Mutations of a minibinder against a DUF3892 domain-containing protein

The target was a DUF3892 domain-containing protein from Gammaproteobacteria.

Target sequence: MADRKVTKTGKGDGNVITKLCNSGEWWSPRSKDDAIDDIDSGRHSYYVMVGSSKVNIHVVNVGGKKHLRTDRDGKGKNNLEELPDC

Starting binder sequence: NKYGIHLTAKGKAIIVEMIEDMIYAVKKGKADAHAVRQFVRNFRRHNRLNHVDRRLIRRFARRVRRLGRGNPRGLERFLRRLLRIFLNAN

Here is the predicted structure of the unmutated complex.
């Protein structure tokens, strides 16, 4: 239903993304698990801006665990790691 | 609408999204006490910022809290009523 712009991310060990944020948005902070459920269910989509380009956030399965990434195969650049901390 | 609620298109879209997310949480069995508290906080805050009648919103919030204490079917029904109310806001 909503296409949510992400401007900050929470990071844990190994730069794993733990939450998605946009300061001032009612839904922020959105936990990793909730954002994954939003994406998998098709209820919401999430994106970042890389320069002038809109880049979608995907759910990528790595070793049986779901993660939030901008690279579909988990082998490219995850633009979420570069965002400021929330 | 009969409640006298007036909202911009943006203000309406945000409240509708809030209610829809909470309905989904109830349907998935995820509407625990924390989720109910967070909904009430966001619901009251957003309506305050959009100058919706505070007495009315307090009444709605009280009912959400009450139903959220172990009546998920009643909570879903009331949230769907709230959804209709805010969808019809001008």
């Amino acid at each position: 239903m909503a296409d949510r712009k992400v401007t900050k991310t929470g990071k844990g060990d190994g730069n794993v993304i733990t939450k998605l944020c946009n300061s001032g948005e009612w839904w922020s902070p959105r936990s990793k698990d909730d954002a994954i459920d939003d994406i998998d269910s098709g209820r919401h989509s999430y994106y970042v801006m890389v320069g002038s380009s809109k880049v979608n956030i995907h759910v990528v399965n790595v070793g049986g665990k779901k993660h939030l990434r901008t690279d579909r195969d988990g082998k490219g650049k995850n633009n979420l790691e570069e965002l400021p901390d929330c | 609408n009969k409640y006298g609620i007036h909202l911009t298109a943006k203000g309406k879209a945000i409240i509708v999204e809030m209610i829809e997310d909470m309905i989904y949480a109830v349907k998935k069995g995820k509407a625990d006490a924390h989720a109910v508290r967070q909904f009430v906080r966001n619901f009251r805050r957003h309506n305050r910022l959009n100058h919706v009648d505070r007495r009315l919103i307090r009444r709605f919030a009280r009912r959400v809290r009450r139903l959220g204490r172990g009546n998920p079917r009643g909570l879903e029904r009331f949230l769907r009523r709230l959804l209709r109310i805010f969808l019809n806001a001008n």

All structures and outcomes below were predicted computationally, and none was checked by experiment.

(1) Introduced into the starting design, which served as the first baseline, D21Q/Y24W produced a large loss in predicted binding. In helix 1 of the binder, D21 had formed salt bridges with target R4, R30 and R43 and a hydrogen bond with H44, while Y24 had rested against target R43. The mutant could not be placed reliably on the target. Removing a negative charge from among three arginines was a plausible cause, although the larger ring at position 24 may have contributed.

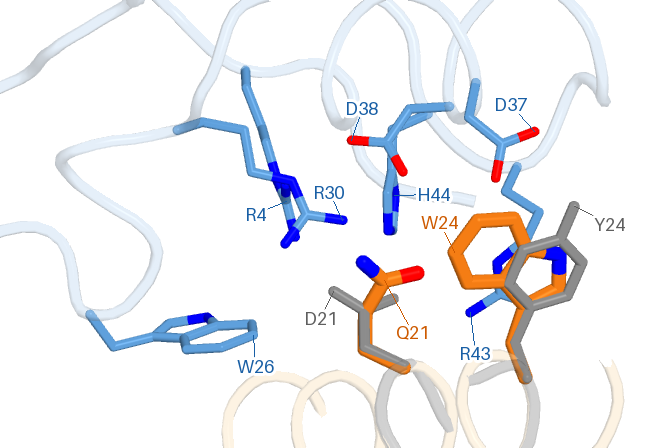
D21Q/Y24W overlaid on the baseline pose, with old side chains in gray, new ones in orange, and target R4, W26, R30, D37, D38, R43 and H44 in blue. Throughout, dashed lines are the polar contacts of just the one model drawn; the discussion ignores those that don't recur across predictions.

(2) In helix 4, E76R gave an improved predicted affinity. Neither the glutamate nor the arginine made a consistent contact with the target, so the contacts did not explain the benefit of this charge reversal. The mutant became the baseline.

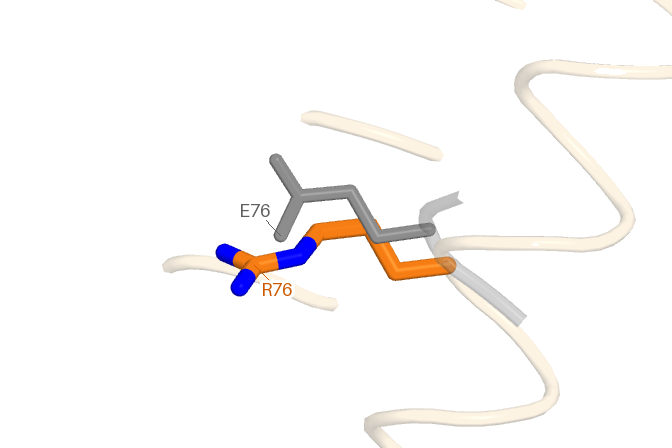
E76R, with no target residue near enough to be drawn.

(3) The Y24Q/Q38Y mutant was expected to bind far less tightly than the baseline. Q24 still lay against target R43. In helix 2, Q38 had only grazed target P29, whereas Y38 packed against W26 and R30 and hydrogen-bonded to R30 and the W27 backbone. The binder shifted, gaining contacts elsewhere but losing the K30 salt bridge to target D34 and the hydrogen bonds from E20 and N42 to target R43 and W26, respectively. The new contacts apparently did not compensate for the altered pose.

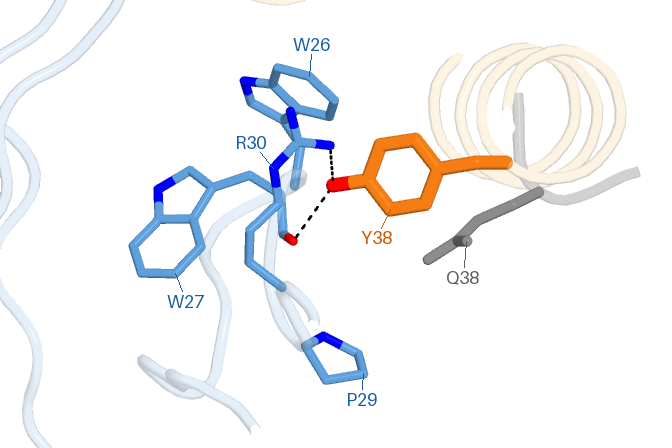
Q38Y with target W26, W27, P29 and R30.

(4) Applied to the baseline, D21S/Q38P caused a large drop in computed binding. No dependable bound arrangement emerged. Serine lacked the charge with which D21 had engaged the target arginines, and proline, having no backbone amide hydrogen, may have disturbed helix 2. The two effects could not be separated.

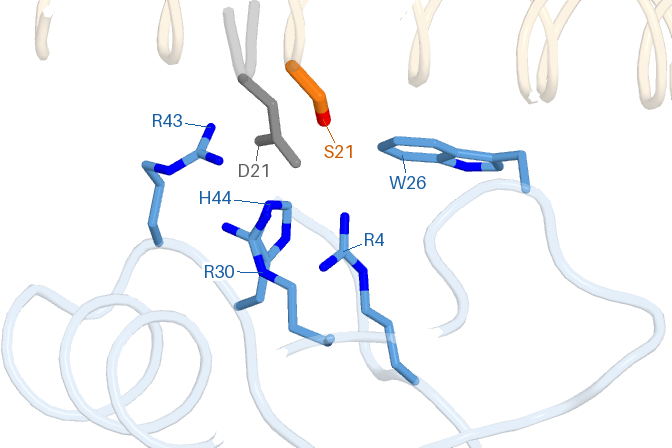
D21S with target R4, W26, R30, R43 and H44.

(5) With E17A/N42G, the modelled affinity was severely compromised. E17 in helix 1 had formed a salt bridge with target R4 and lain against W26 and H44, and N42 in helix 2 had hydrogen-bonded to the target W26 backbone. The position of the mutant on the target was uncertain, perhaps because both helices had lost a side chain holding W26.

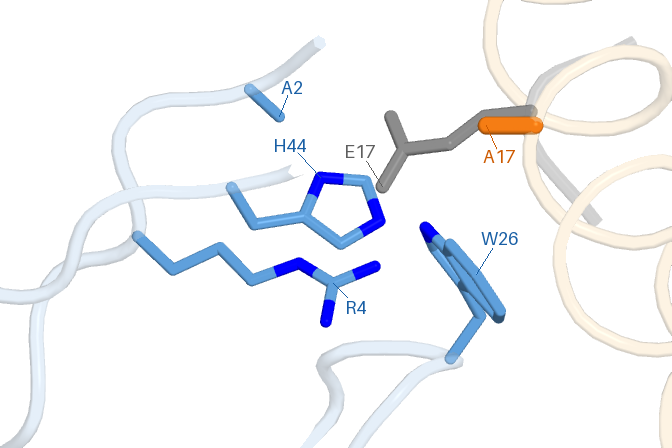
E17A with target A2, R4, W26 and H44.

(6) The Q38R/I85L mutant was predicted to bind more tightly than the baseline. Where Q38 had only brushed target P29, R38 hydrogen-bonded to the backbone of W27, S28 and P29. A long side chain ending in several hydrogen-bond donors probably suited the carbonyl groups of this target loop. Position 85, in helix 4, had no lasting target contact before or after, which made Q38R the likelier source of the gain, although it was not tested alone. Both mutations were carried forward.

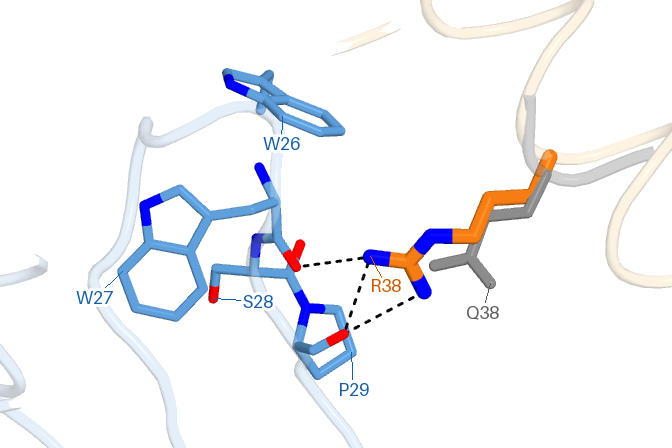
Q38R with target W26, W27, S28 and P29.

(7) Added to the baseline, E20N/Y24V produced a gain in predicted binding. N20 gave up the backbone hydrogen bond between E20 and target R43. V24 still packed against R43 but lacked the hydrogen bond that Y24 had made to target D37 in this baseline. Binder K28 gained salt bridges with target D34 and D37, while those from D21 to target R43 and from K30 to target D37 were lost. The smaller valine may have let K28 reach the acidic pair, but neither mutation was isolated. Both were retained.

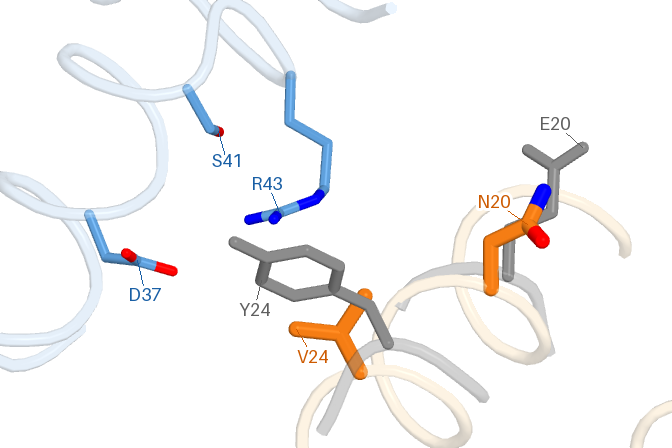
E20N/Y24V with target D37, S41 and R43.

(8) In helix 1, I14E gave a reduced predicted affinity. I14 had made only glancing contact with target W26, and the new glutamate lay close to target E25. Repulsion between the two carboxylates was the likely cost, even at the margin of the interface.

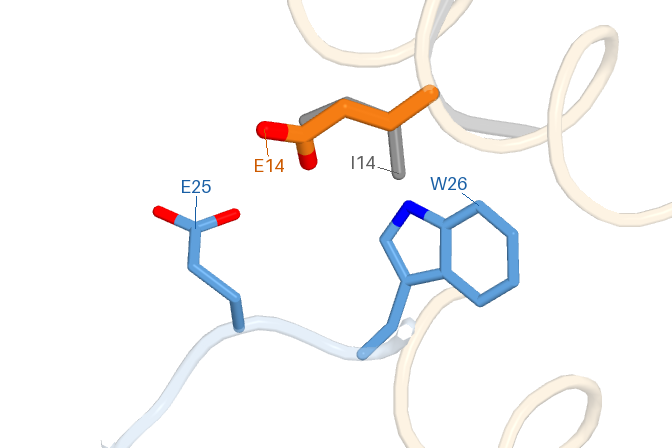
I14E with target E25 and W26.

(9) The E17D mutant was expected to bind less tightly than the baseline. The salt bridge with target R4 and the packing against W26 and H44 gave way to faint contacts with M1, A2, W26 and H44. Aspartate kept the charge but was one methylene shorter, which suggested that the position needed reach as well.

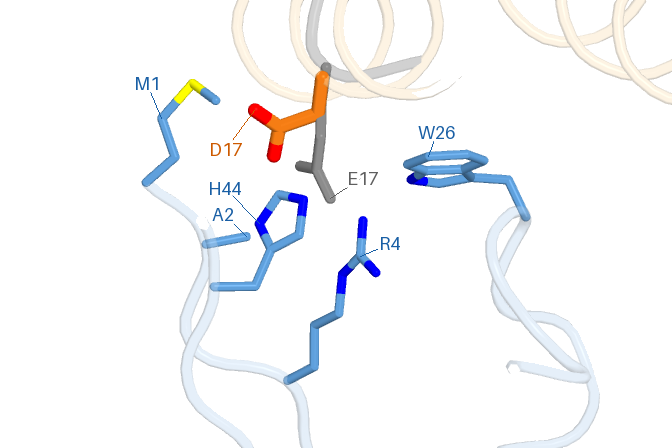
E17D with target M1, A2, R4, W26 and H44.

(10) Introduced into the baseline, E17I produced a large loss in modelled binding. I17 packed against target M1 and W26, but the contacts with R4 and H44 disappeared and the binder moved on the target. Hydrophobic contact apparently could not replace the salt bridge, and the branched side chain may have fitted poorly in the original pose.

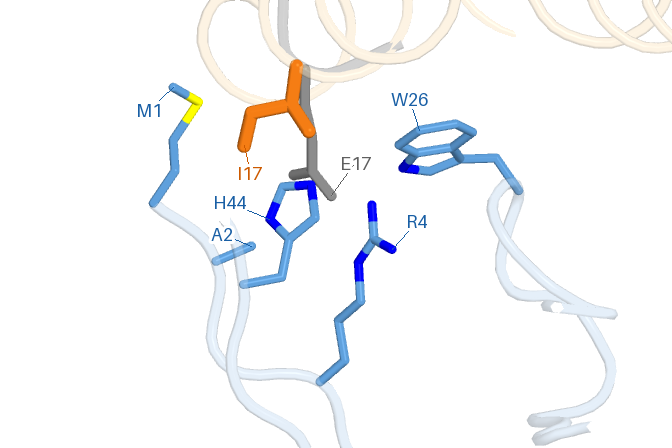
E17I with target M1, A2, R4, W26 and H44.

(11) The E17N/R38K mutations left the computed affinity greatly weakened. The complex could not be modelled with confidence. Asparagine had neither the charge nor the length that E17 had presented to target R4. Lysine preserved the charge of R38 but lacked the broad guanidinium group suited to spanning the target backbone from W27 to P29. Either change, or both, could have been responsible.

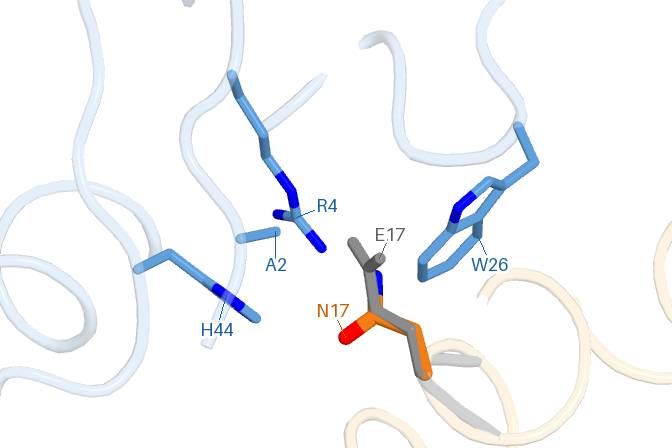
E17N overlaid on the baseline pose, with target A2, R4, W26 and H44.

(12) The I14Y/D21E mutant was predicted to bind much more weakly than the baseline. D21 had bridged target R4 and R30, rested against W26 and hydrogen-bonded to H44, whereas the mutant had no well-defined placement. The longer glutamate may have put its charge out of register with these partners, although crowding by tyrosine near target W26 was also possible.

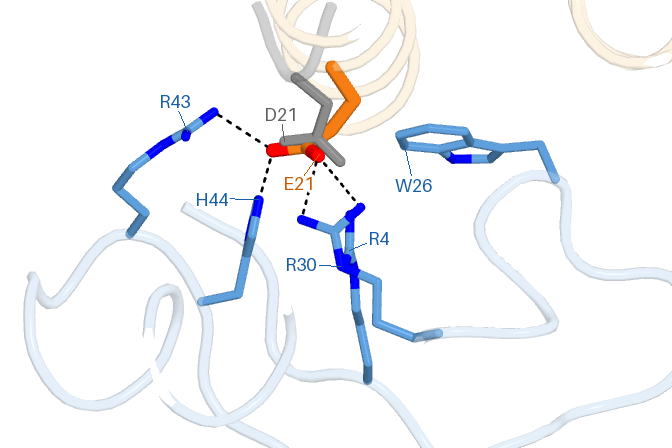
D21E with target R4, W26, R30, R43 and H44.

(13) Made alone in the baseline, E17A produced a loss in predicted binding. A17 still touched target W26 but no longer engaged R4 or H44, again pointing to the value of a long acidic side chain. The loss was milder than with isoleucine, perhaps because alanine was easier to accommodate. It was also milder than in mutant 5, hinting at a cost from N42G, although the baselines differed.

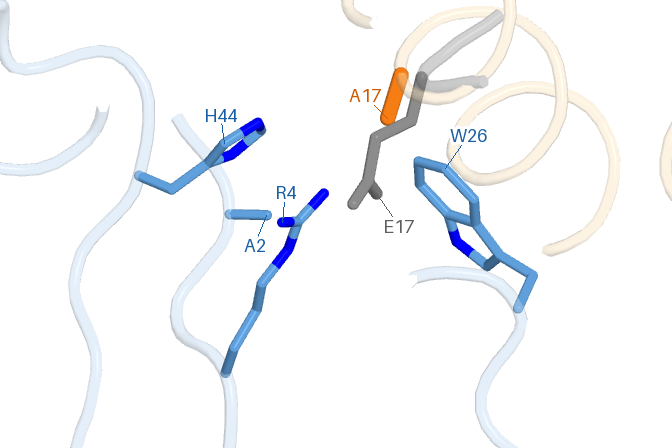
E17A with target A2, R4, W26 and H44.

(14) Introduced into the binder, V24L/R38Q gave a sharply lower modelled affinity. No reliable binding mode was found. V24 had sat against target R43, and R38 had held the target backbone from W27 to P29. Losing those hydrogen bonds was a plausible cause, but earlier designs had docked with Q38, so the larger leucine or the intervening mutations may also have mattered.

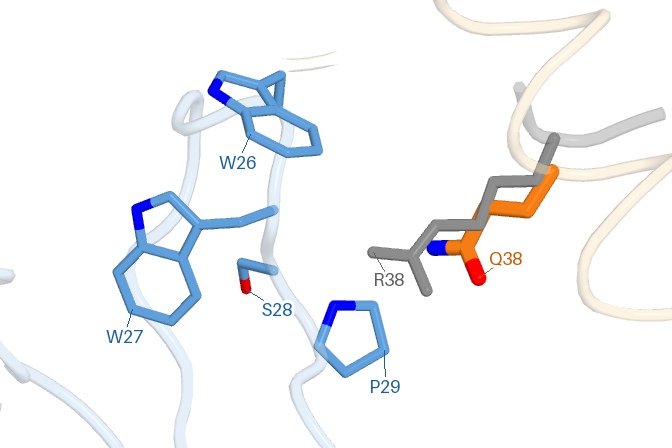
R38Q with target W26, W27, S28 and P29.

(15) The E17A/M18K mutant was expected to bind far less tightly than the baseline. E17 and its helix 1 neighbour M18 had both packed against target W26, and the mutant could not be positioned with any certainty. Because E17A alone had cost less in the same baseline, the further loss was attributable to M18K, at least alongside A17. A charged amine was probably a poor substitute for nonpolar methionine against the tryptophan.

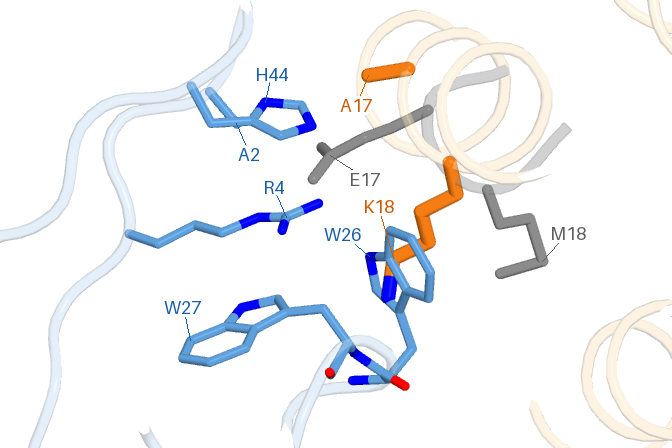
E17A/M18K overlaid on the baseline pose, with target A2, R4, W26, W27 and H44.

(16) Applied to the baseline, M18F/V24H caused a large fall in computed binding. F18 remained against target W26, and H24 kept the contact with target R43 while adding a hydrogen bond to D37. Binder F39 and H46 gained contacts with target W26 and the G24 backbone, respectively. However, K28 lost its salt bridge with target D34, and R38 lost its hydrogen bonds to the target backbone at W27 and P29. One or both rings may have displaced interactions more valuable than those they added.

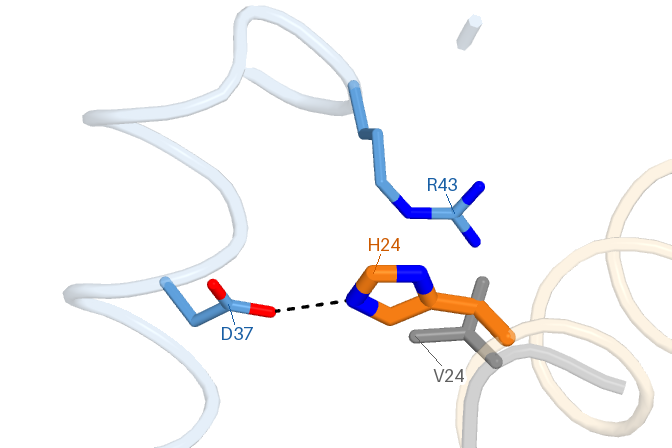
V24H with target D37 and R43.

The best design was mutant 7, which carried E20N/Y24V/Q38R/E76R/I85L. Its predicted binding was far better than that of the starting design, and its interface was modelled with confidence.

Final binder sequence: NKYGIHLTAKGKAIIVEMINDMIVAVKKGKADAHAVRRFVRNFRRHNRLNHVDRRLIRRFARRVRRLGRGNPRGLRRFLRRLLRLFLNAN

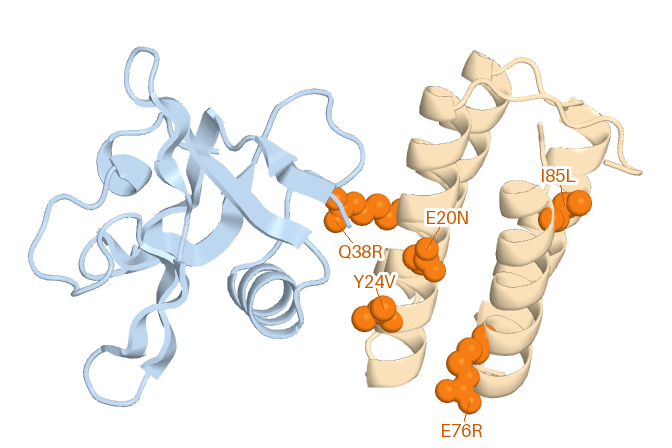
The whole final complex, with the target in pale blue, the binder in pale orange and the side chains that differ from the start as orange spheres.

Overall, the predictions favored a binder that surrounded target W26 and matched the nearby charges. In helix 1, this meant a glutamate at position 17, long enough to reach target R4, and an aspartate at 21 facing target R4, R30 and H44. Between them, a flexible, nonpolar methionine at 18 lay against W26. A compact valine at 24 met target R43, while K28 paired with target D34 and D37, and K30, in the following loop, with D34. In helix 2, the favored side chains were hydrogen-bond partners for the target backbone from W26 to P29, namely arginine at 38 and asparagine at 42. The evidence was firmest for E17, where every single replacement lowered predicted binding. The other preferences rested on paired mutations or, for the lysines, on contacts alone.

The predictions disfavored shortening or neutralizing E17, placing an acid at binder position 14 near target E25, and putting lysine at 18. Every pair that replaced D21 or R38 also fared poorly, even when the charge was conserved. So did pairs that brought new aromatic rings to positions 14, 18, 24 or 38, and where such mutants gained contacts, they gave up existing salt bridges and backbone hydrogen bonds.